# Side-chain replacements in a minibinder against a Bacilli relaxase domain protein

The target is a relaxase/mobilization nuclease domain-containing protein from Bacilli.

Target sequence: KTDGNQGHVIIQSFKPGEVTPEQCNQLGLALAEKLAPNHQVAVYTHADTDHVHNHIVMNSIDLETGKKFNNNKQALRNLRNFNDEVCREHGL

Starting binder sequence: MNLINFNPDKMSPEFMKIVIRYMYVVAYGDPKIAEEVAAAKGVDNMSKEELVALIKEIEGLEPKEVYEDADGEIVIEDGNLSIYEYKPKLQ

In silico complex, binder last:
């Protein structure tokens, strides 16, 4: 109730010229769907001149189970694997 | 250019407030300023419809690209990824 932290932010950044802003935004949504399909999310994409990147804002609570996302070493491995998968699926 | 992709039908007002505060952190580069702006806007008293409109309004703000360290932030070299816990200072 008073744990304070209600969300997590994942920063997903791409090399200059690698993706358009629209592609970047869709990659962020795809990553969120693999990592946390039943969490509330918003994907906020910044397309400056150098690096296009996402801020994936994610609620900590799985809406189906009521359990909190645990940002541990396994979650980080899953995130890396999912990010690699999403990028391969989009030719990156 | 800034783009936000969110589904109001799947987001609680409480989560929308978190998103708004984070967008202000990005826009102003300072969590303290972001909270002051959110308070001045009356974010905690807004209806769901007002929160949706505000998210779309904030999309147009220029970002500062400042990331505050928090316990648990991890920079992932192999995927252009980092994760951190976002802890907005709510009343």
């Amino acid at each position: 109730k008073t744990d304070g932290n209600q969300g997590h932010v994942i920063i997903q950044s791409f090399k200059p010229g690698e993706v358009t802003p629209e592609q970047c935004n869709q990659l962020g949504l795809a990553l969120a769907e693999k990592l946390a399909p039943n969490h509330q999310v918003a994907v906020y994409t910044h397309a400056d001149t150098d690096h296009v990147h996402n801020h994936i804002v994610m609620n900590s609570i799985d809406l189906e189970t009521g359990k909190k996302f645990n940002n541990n070493k396994q979650a980080l491995r899953n995130l890396r694997n999912f990010n690699d998968e999403v990028c391969r699926e989009h030719g990156l | 250019m800034n783009l936000i992709n969110f589904n109001p039908d799947k987001m609680s007002p409480e989560f929308m407030k978190i998103v708004i505060r984070y967008m202000y952190v990005v826009a102003y580069g300072d969590p303290k300023i972001a909270e002051e702006v959110a308070a001045a806007k009356g974010v905690d008293n807004m209806s769901k419809e007002e929160l949706v409109a505000l998210i779309k309004e904030i999309e147009g703000l220029e970002p500062k690209e400042v990331y505050e360290d928090a316990d648990g932030e991890i920079v992932i070299e192999d995927g252009n990824l980092s994760i951190y816990e976002y802890k907005p200072k709510l009343q």

All structures and effects on binding described here come from computation, and none has been measured.

## Loop and strand contacts

It seems that S12->P and E85->N, when placed in the starting binder, are unfavorable to predicted binding. Binder S12 hydrogen-bonds to target Q40 through both backbone and side chain, whereas proline, with no amide hydrogen or hydroxyl, only rests against it. Binder N85 trades the glutamate's packing against target N5 and H8 for hydrogen bonds to target H8 and N71. The lost bonds to Q40 are a plausible cost, although the two replacements cannot be separated. The starting binder remains the template, the best design so far on which each variant is built.

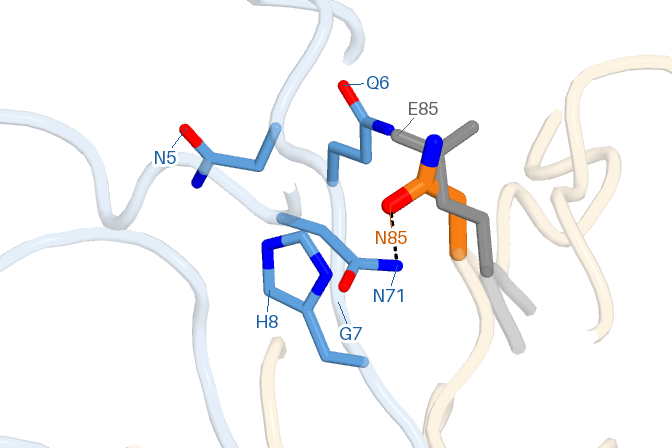
Binder E85->N near target N5, H8 and N71, with the old side chain in gray, the new one in orange and target residues in blue. Here and below, any dashes link polar atoms that lie close in one sampled model; the text follows the consensus of the predictions, so the two can differ.

Grafting I76->F and I83->M onto the template improves its modelled grip on the target. Binder I76 only grazes target L76 and L79, while the larger phenylalanine lies against both. Position 83, which previously covered those leucines, now reaches target H8, I10 and F69 with its flexible methionine. Together they appear to cover more nonpolar surface, and both are carried forward.

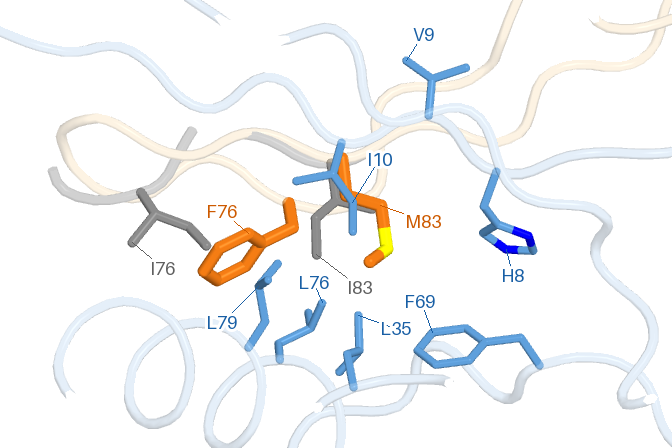
Binder I83->M and I76->F with target H8, I10, F69, L76 and L79.

With N5->G and Y67->E, predicted binding holds steady. Glycine gives up the hydrogen bond from binder N5 to target N25 but keeps the backbone pairing with target V43. Binder E67 has no stable partner, whereas the tyrosine hydrogen-bonds to target H46, H53 and H55. These side-chain bonds seem dispensable here, though a new contact between binder D78 and target R80 may compensate. The template is unchanged.

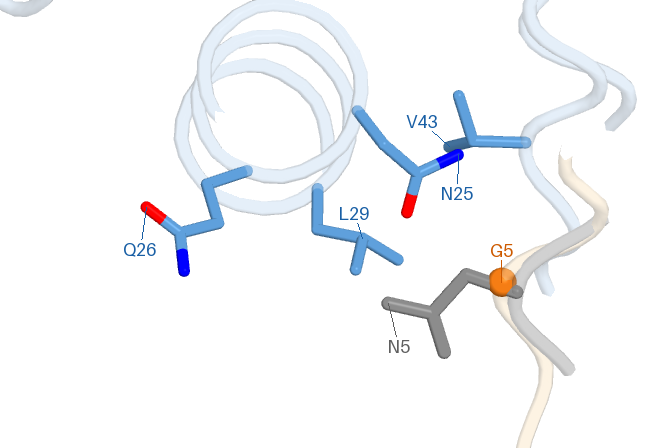
Binder N5->G beside target N25, L29 and V43.

Placed in the template, N2->L and F76->M appear unfavorable to computed binding. Binder L2 keeps the contact with target Y44 and adds target H46. Binder M76 still meets target L76 but leaves target L79 for N72. Poorer coverage of the leucines or the loss of a polar group at binder position 2 could be responsible, and the contacts do not settle which. Neither replacement is kept.

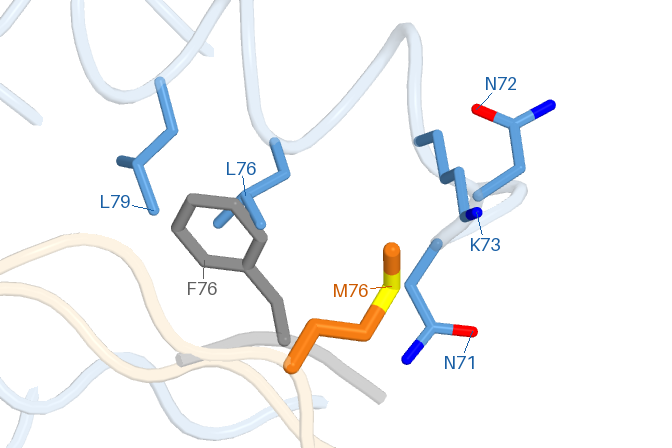
Binder F76->M with target N72, L76 and L79.

Grafting I4->V and M83->D onto the template loosens its predicted grip. Valine preserves the contact with target Y44, but aspartate loses the methionine's hold on target H8, I10 and F69. The binder shifts, and its N80 no longer pairs with the backbone of target S13. A short, charged side chain probably suits this largely nonpolar patch poorly, because burying it strips away water. The template stays as it is.

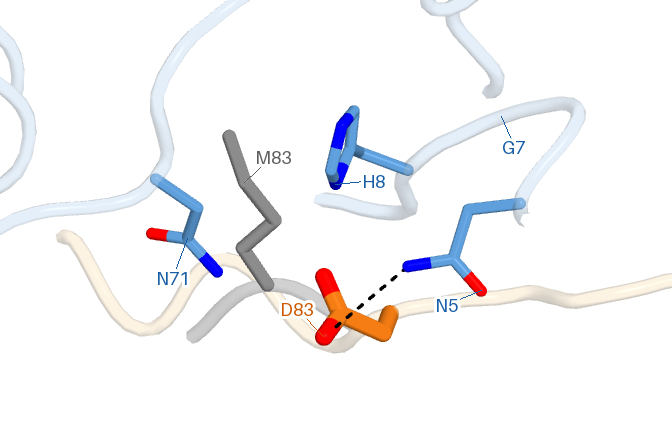
Binder M83->D near target N5, G7, H8 and N71, with the old binder laid onto the new pose.

## The first helix, its neighbors and the strand edges

With M11->Q and F15->K, modelled binding weakens sharply. Binder position 11 only brushes the target with either residue. Binder F15, in the first helix, sits among target Q40, V41, V57, M58 and N59, while lysine finds no lasting contact. The binder moves, and its first strand loses backbone pairing with target T45 and A47. A charge on this partly hydrophobic surface is the likelier cause, although it is not tested alone. The variant is set aside.

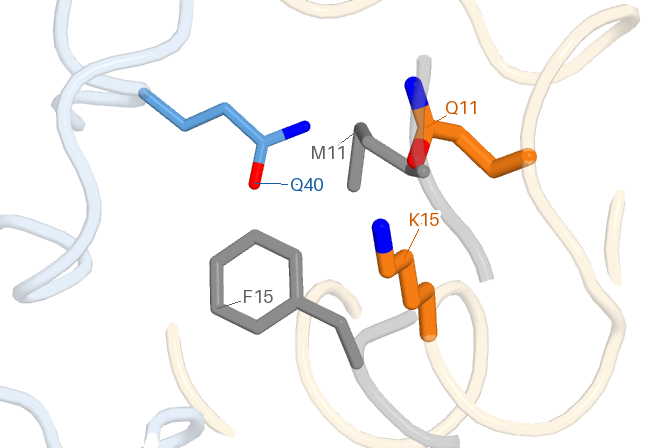
Binder F15->K and M11->Q near target Q40, with the old binder superimposed on the new pose.

It seems that N80->M and Y86->K are strongly unfavorable to predicted binding. These positions bracket the binder's third strand: N80 hydrogen-bonds to target S13 and R80, and Y86 pairs with the backbone of target G7. In the variant the binder is displaced, with its M80 against target V57 and its K86 without a steady partner. Changing both ends at once may unseat the strand. The template is retained.

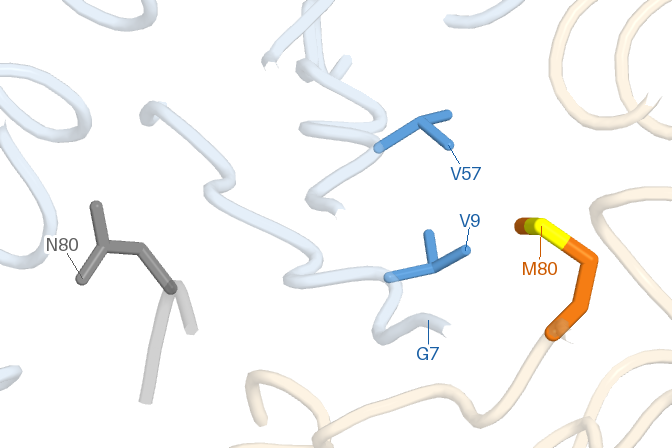
Binder N80->M with target G7, V9 and V57, with the old binder laid onto the new pose.

Introducing M23->S and Y67->A loosens the template's computed grip. Binder M23 lies against target Y44, which the short serine scarcely reaches. Alanine removes the bonds from binder Y67 to target H46, H53 and H55. Because the earlier variant containing Y67->E loses the same bonds without a net penalty, reduced packing around target Y44 is the more probable explanation. Neither replacement is adopted.

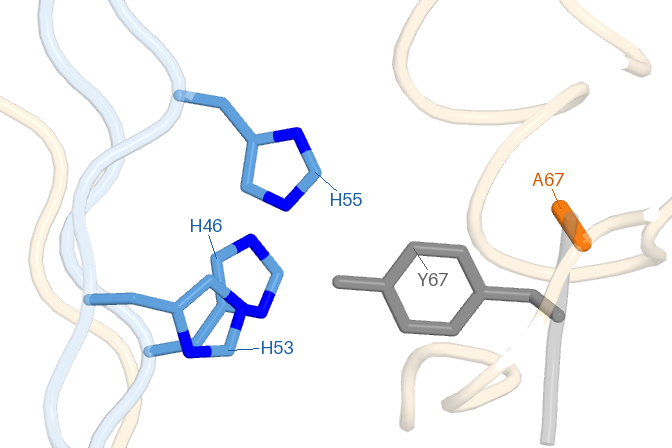
Binder Y67->A beside target H46, H53 and H55.

With V75->H and Y86->L, binding is predicted to weaken. Histidine loses the contact that binder V75 makes with target N71. Binder L86 keeps the backbone bond to target G7 and adds packing along target G7, H8 and V9. Nearby, however, binder M83 leaves target H8, and the salt bridge between binder E85 and target K68 disappears. These losses may outweigh the added packing, and the template stands.

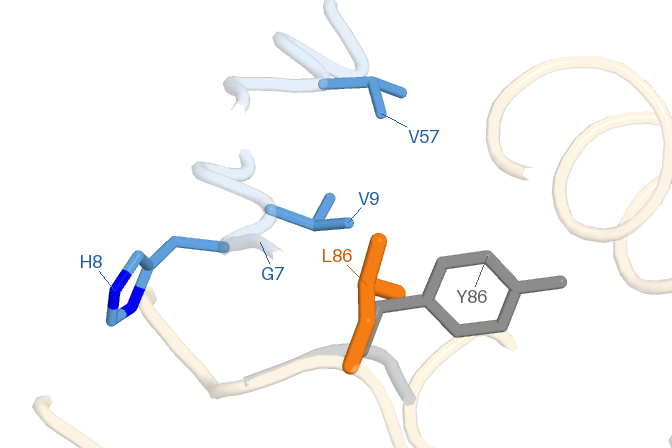
Binder Y86->L with target G7, H8, V9 and V57.

Placed in the template, M11->V and Y84->F seem inconsequential for modelled binding. Binder V11 settles against target Q40, which the methionine only skims. Binder F84 retains the backbone bond to target V9 and the contact with target I11, and also leans on V9. This suggests that the tyrosine hydroxyl contributes little on this aliphatic surface. The replacements are not carried forward.

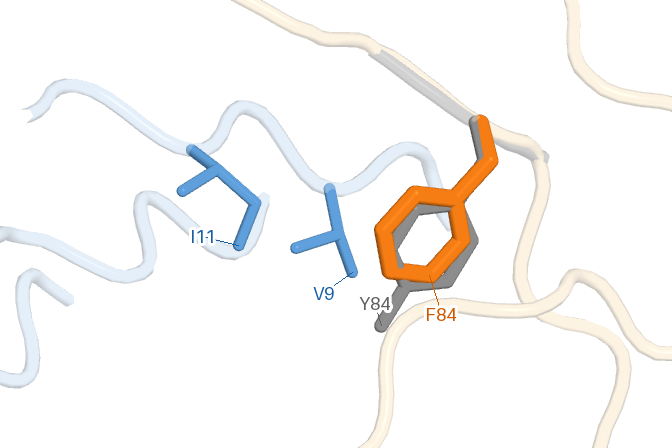
Binder Y84->F with target V9 and I11.

Grafting N5->S and F76->M onto the template leaves its predicted grip essentially unchanged. Binder S5 reproduces the asparagine's bonds to target N25 and V43 and adds a contact with target L29. Here binder M76 covers both target L76 and L79, as phenylalanine does. Methionine therefore seems acceptable in this setting, and the earlier decline with F76->M may reflect its different placement or the accompanying N2->L. The template keeps N5 and F76.

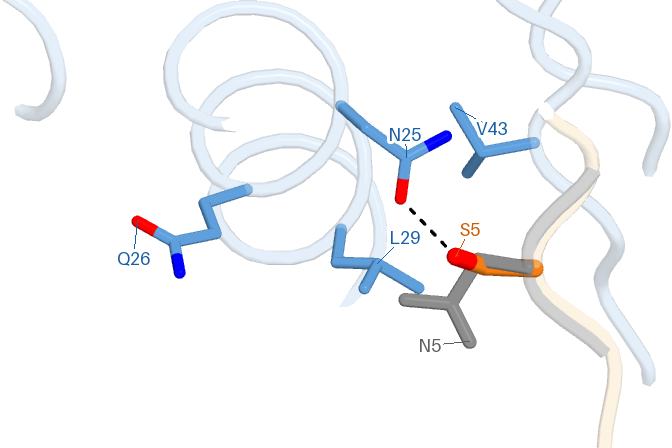
Binder N5->S beside target N25, L29 and V43.

## The surfaces around target Q40 and Y44 and the target's N-terminal segment

With S12->T and E59->S, computed binding improves. Threonine keeps a hydroxyl and, unlike the earlier proline, preserves the hydrogen bonds to target Q40. Binder position 59 makes only a glancing contact with target Y44 before and after. A hydrogen bond appears elsewhere, between binder N2 and target H46, but contacts at the replaced positions do not explain the gain. Both replacements enter the template.

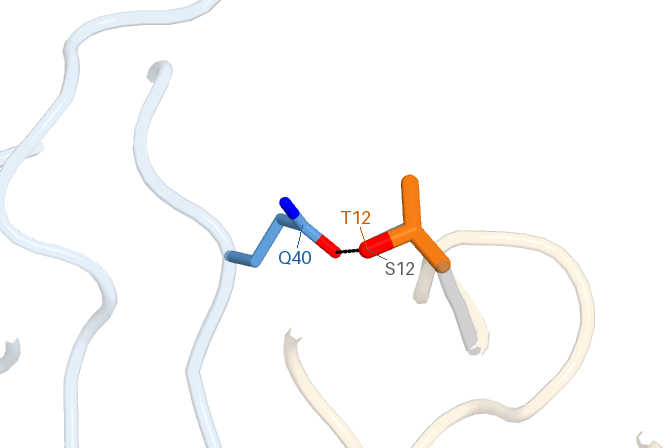
Binder S12->T next to target Q40.

It seems that M23->F and Y86->N, when placed in this template, are highly unfavorable to predicted binding. Binder F23 meets target Y44 as the methionine does. Binder N86, however, pairs with the backbone of target I11 instead of G7 and touches target N83, placing the third strand far from its former alignment. Asparagine favors strand conformations less than tyrosine does, which may contribute, though an effect of the bulkier F23 cannot be excluded. Neither is kept.

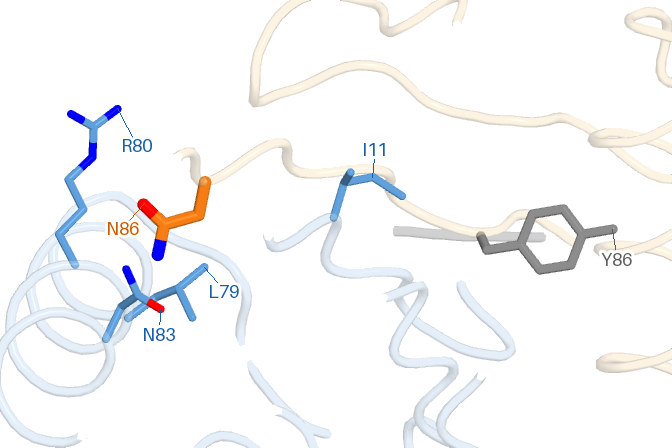
Binder Y86->N near target I11, L79, R80 and N83, with the old binder overlaid on the new pose.

Grafting F15->S and S82->E onto the template leaves its modelled grip about the same. Binder S15 gives up most of the ring's broad packing but hydrogen-bonds to target Q40 and N59, while binder M11 closes onto target Q40 and V41. Binder E82 keeps the backbone pairing with target I11, although binder V75 and F76 lose their packing. The polar groups around binder position 15 apparently offer serine a compensation that lysine does not find. The template is unchanged.

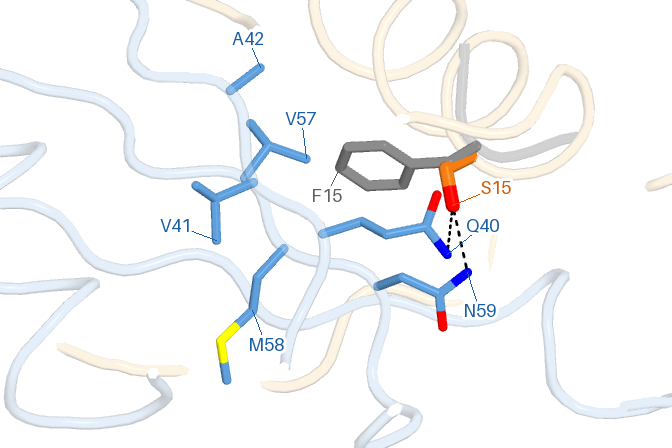
Binder F15->S among target Q40, V41, V57, M58 and N59.

With V19->A and Y84->I, predicted binding weakens. Binder V19 rests on target A42, whereas alanine only grazes target V57. Binder I84 maintains the backbone bond to target V9 but loses target I11, which both tyrosine and phenylalanine reach. The bond between binder N2 and target H46 is also lost. Either smaller side chain may leave nonpolar surface uncovered, and the variant is not adopted.

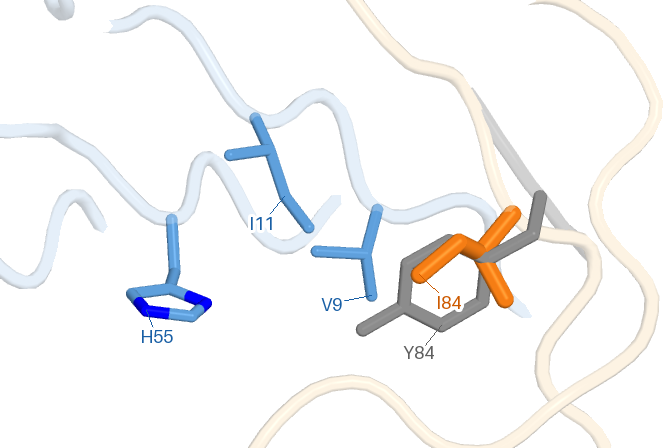
Binder Y84->I with target V9, I11 and H55.

Placed in the template, E14->N and I74->L appear favorable to computed binding. Binder E14 has no stable partner, but asparagine hydrogen-bonds to target N5 and the backbone of target G4. Binder T12 exchanges its side-chain bond to target Q40 for one to target D3, while binder position 74 makes no lasting contact with either residue. A neutral amide that donates hydrogen bonds plausibly suits this aspartate-containing loop better than a carboxylate, though an indirect effect of binder L74 remains possible. Both replacements are kept.

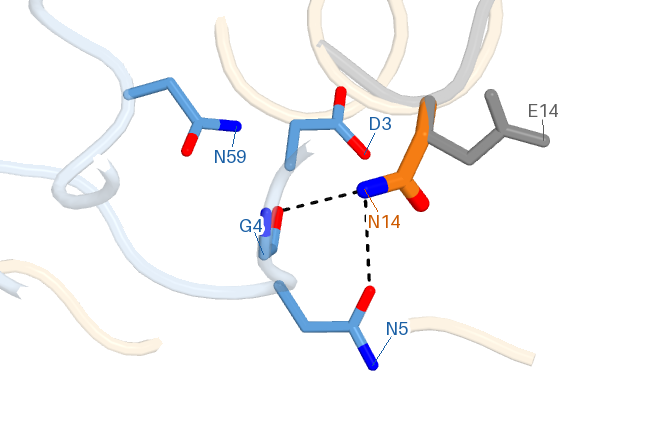
Binder E14->N with target D3, G4, N5 and N59.

## The interface as a whole

The best design carries S12->T, E14->N, E59->S, I74->L, I76->F and I83->M. It is predicted to bind far better than the starting binder, and its interface is modelled with confidence.

Final binder sequence: MNLINFNPDKMTPNFMKIVIRYMYVVAYGDPKIAEEVAAAKGVDNMSKEELVALIKEISGLEPKEVYEDADGELVFEDGNLSMYEYKPKLQ

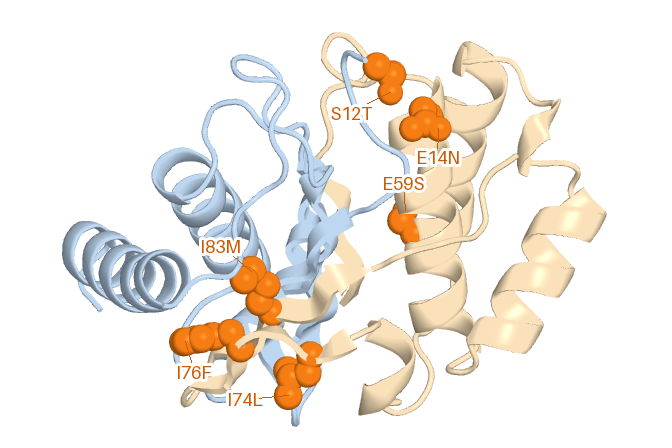
The whole final complex, with the target in pale blue, the binder in pale orange and side chains that differ from the start as orange spheres.

The predictions favor a binder that pairs its backbone with two stretches of the target. Binder M1, L3 and N5 run along target A47, T45 and V43, and binder N80, S82, Y84 and Y86 run along target S13, I11, V9 and G7. The largest predicted losses all come with a displaced binder. N80 and Y86 are best preserved, since every variant replacing them fares worse, although none isolates their effect.

Around these strands, the models favor large nonpolar side chains: binder F76 against target L76 and L79, M83 against target H8, I10 and F69, and an aromatic ring at position 84 over target I11. On the binder's first helix, V19 and M23 cover target A42 and Y44, and position 15 accepts either a broadly packing phenylalanine or a hydrogen-bonding serine. Near target D3, G4, N5 and Q40, the preference is for neutral polar residues such as binder T12 and N14. The side chains at binder positions 5, 67 and 82 appear more tolerant.

Because the replacements come in pairs, each preference is an inference. With that limit, the predictions argue against lysine at binder position 15, aspartate at 83, proline at 12, and smaller side chains that give up packing at 19, 23 or 84.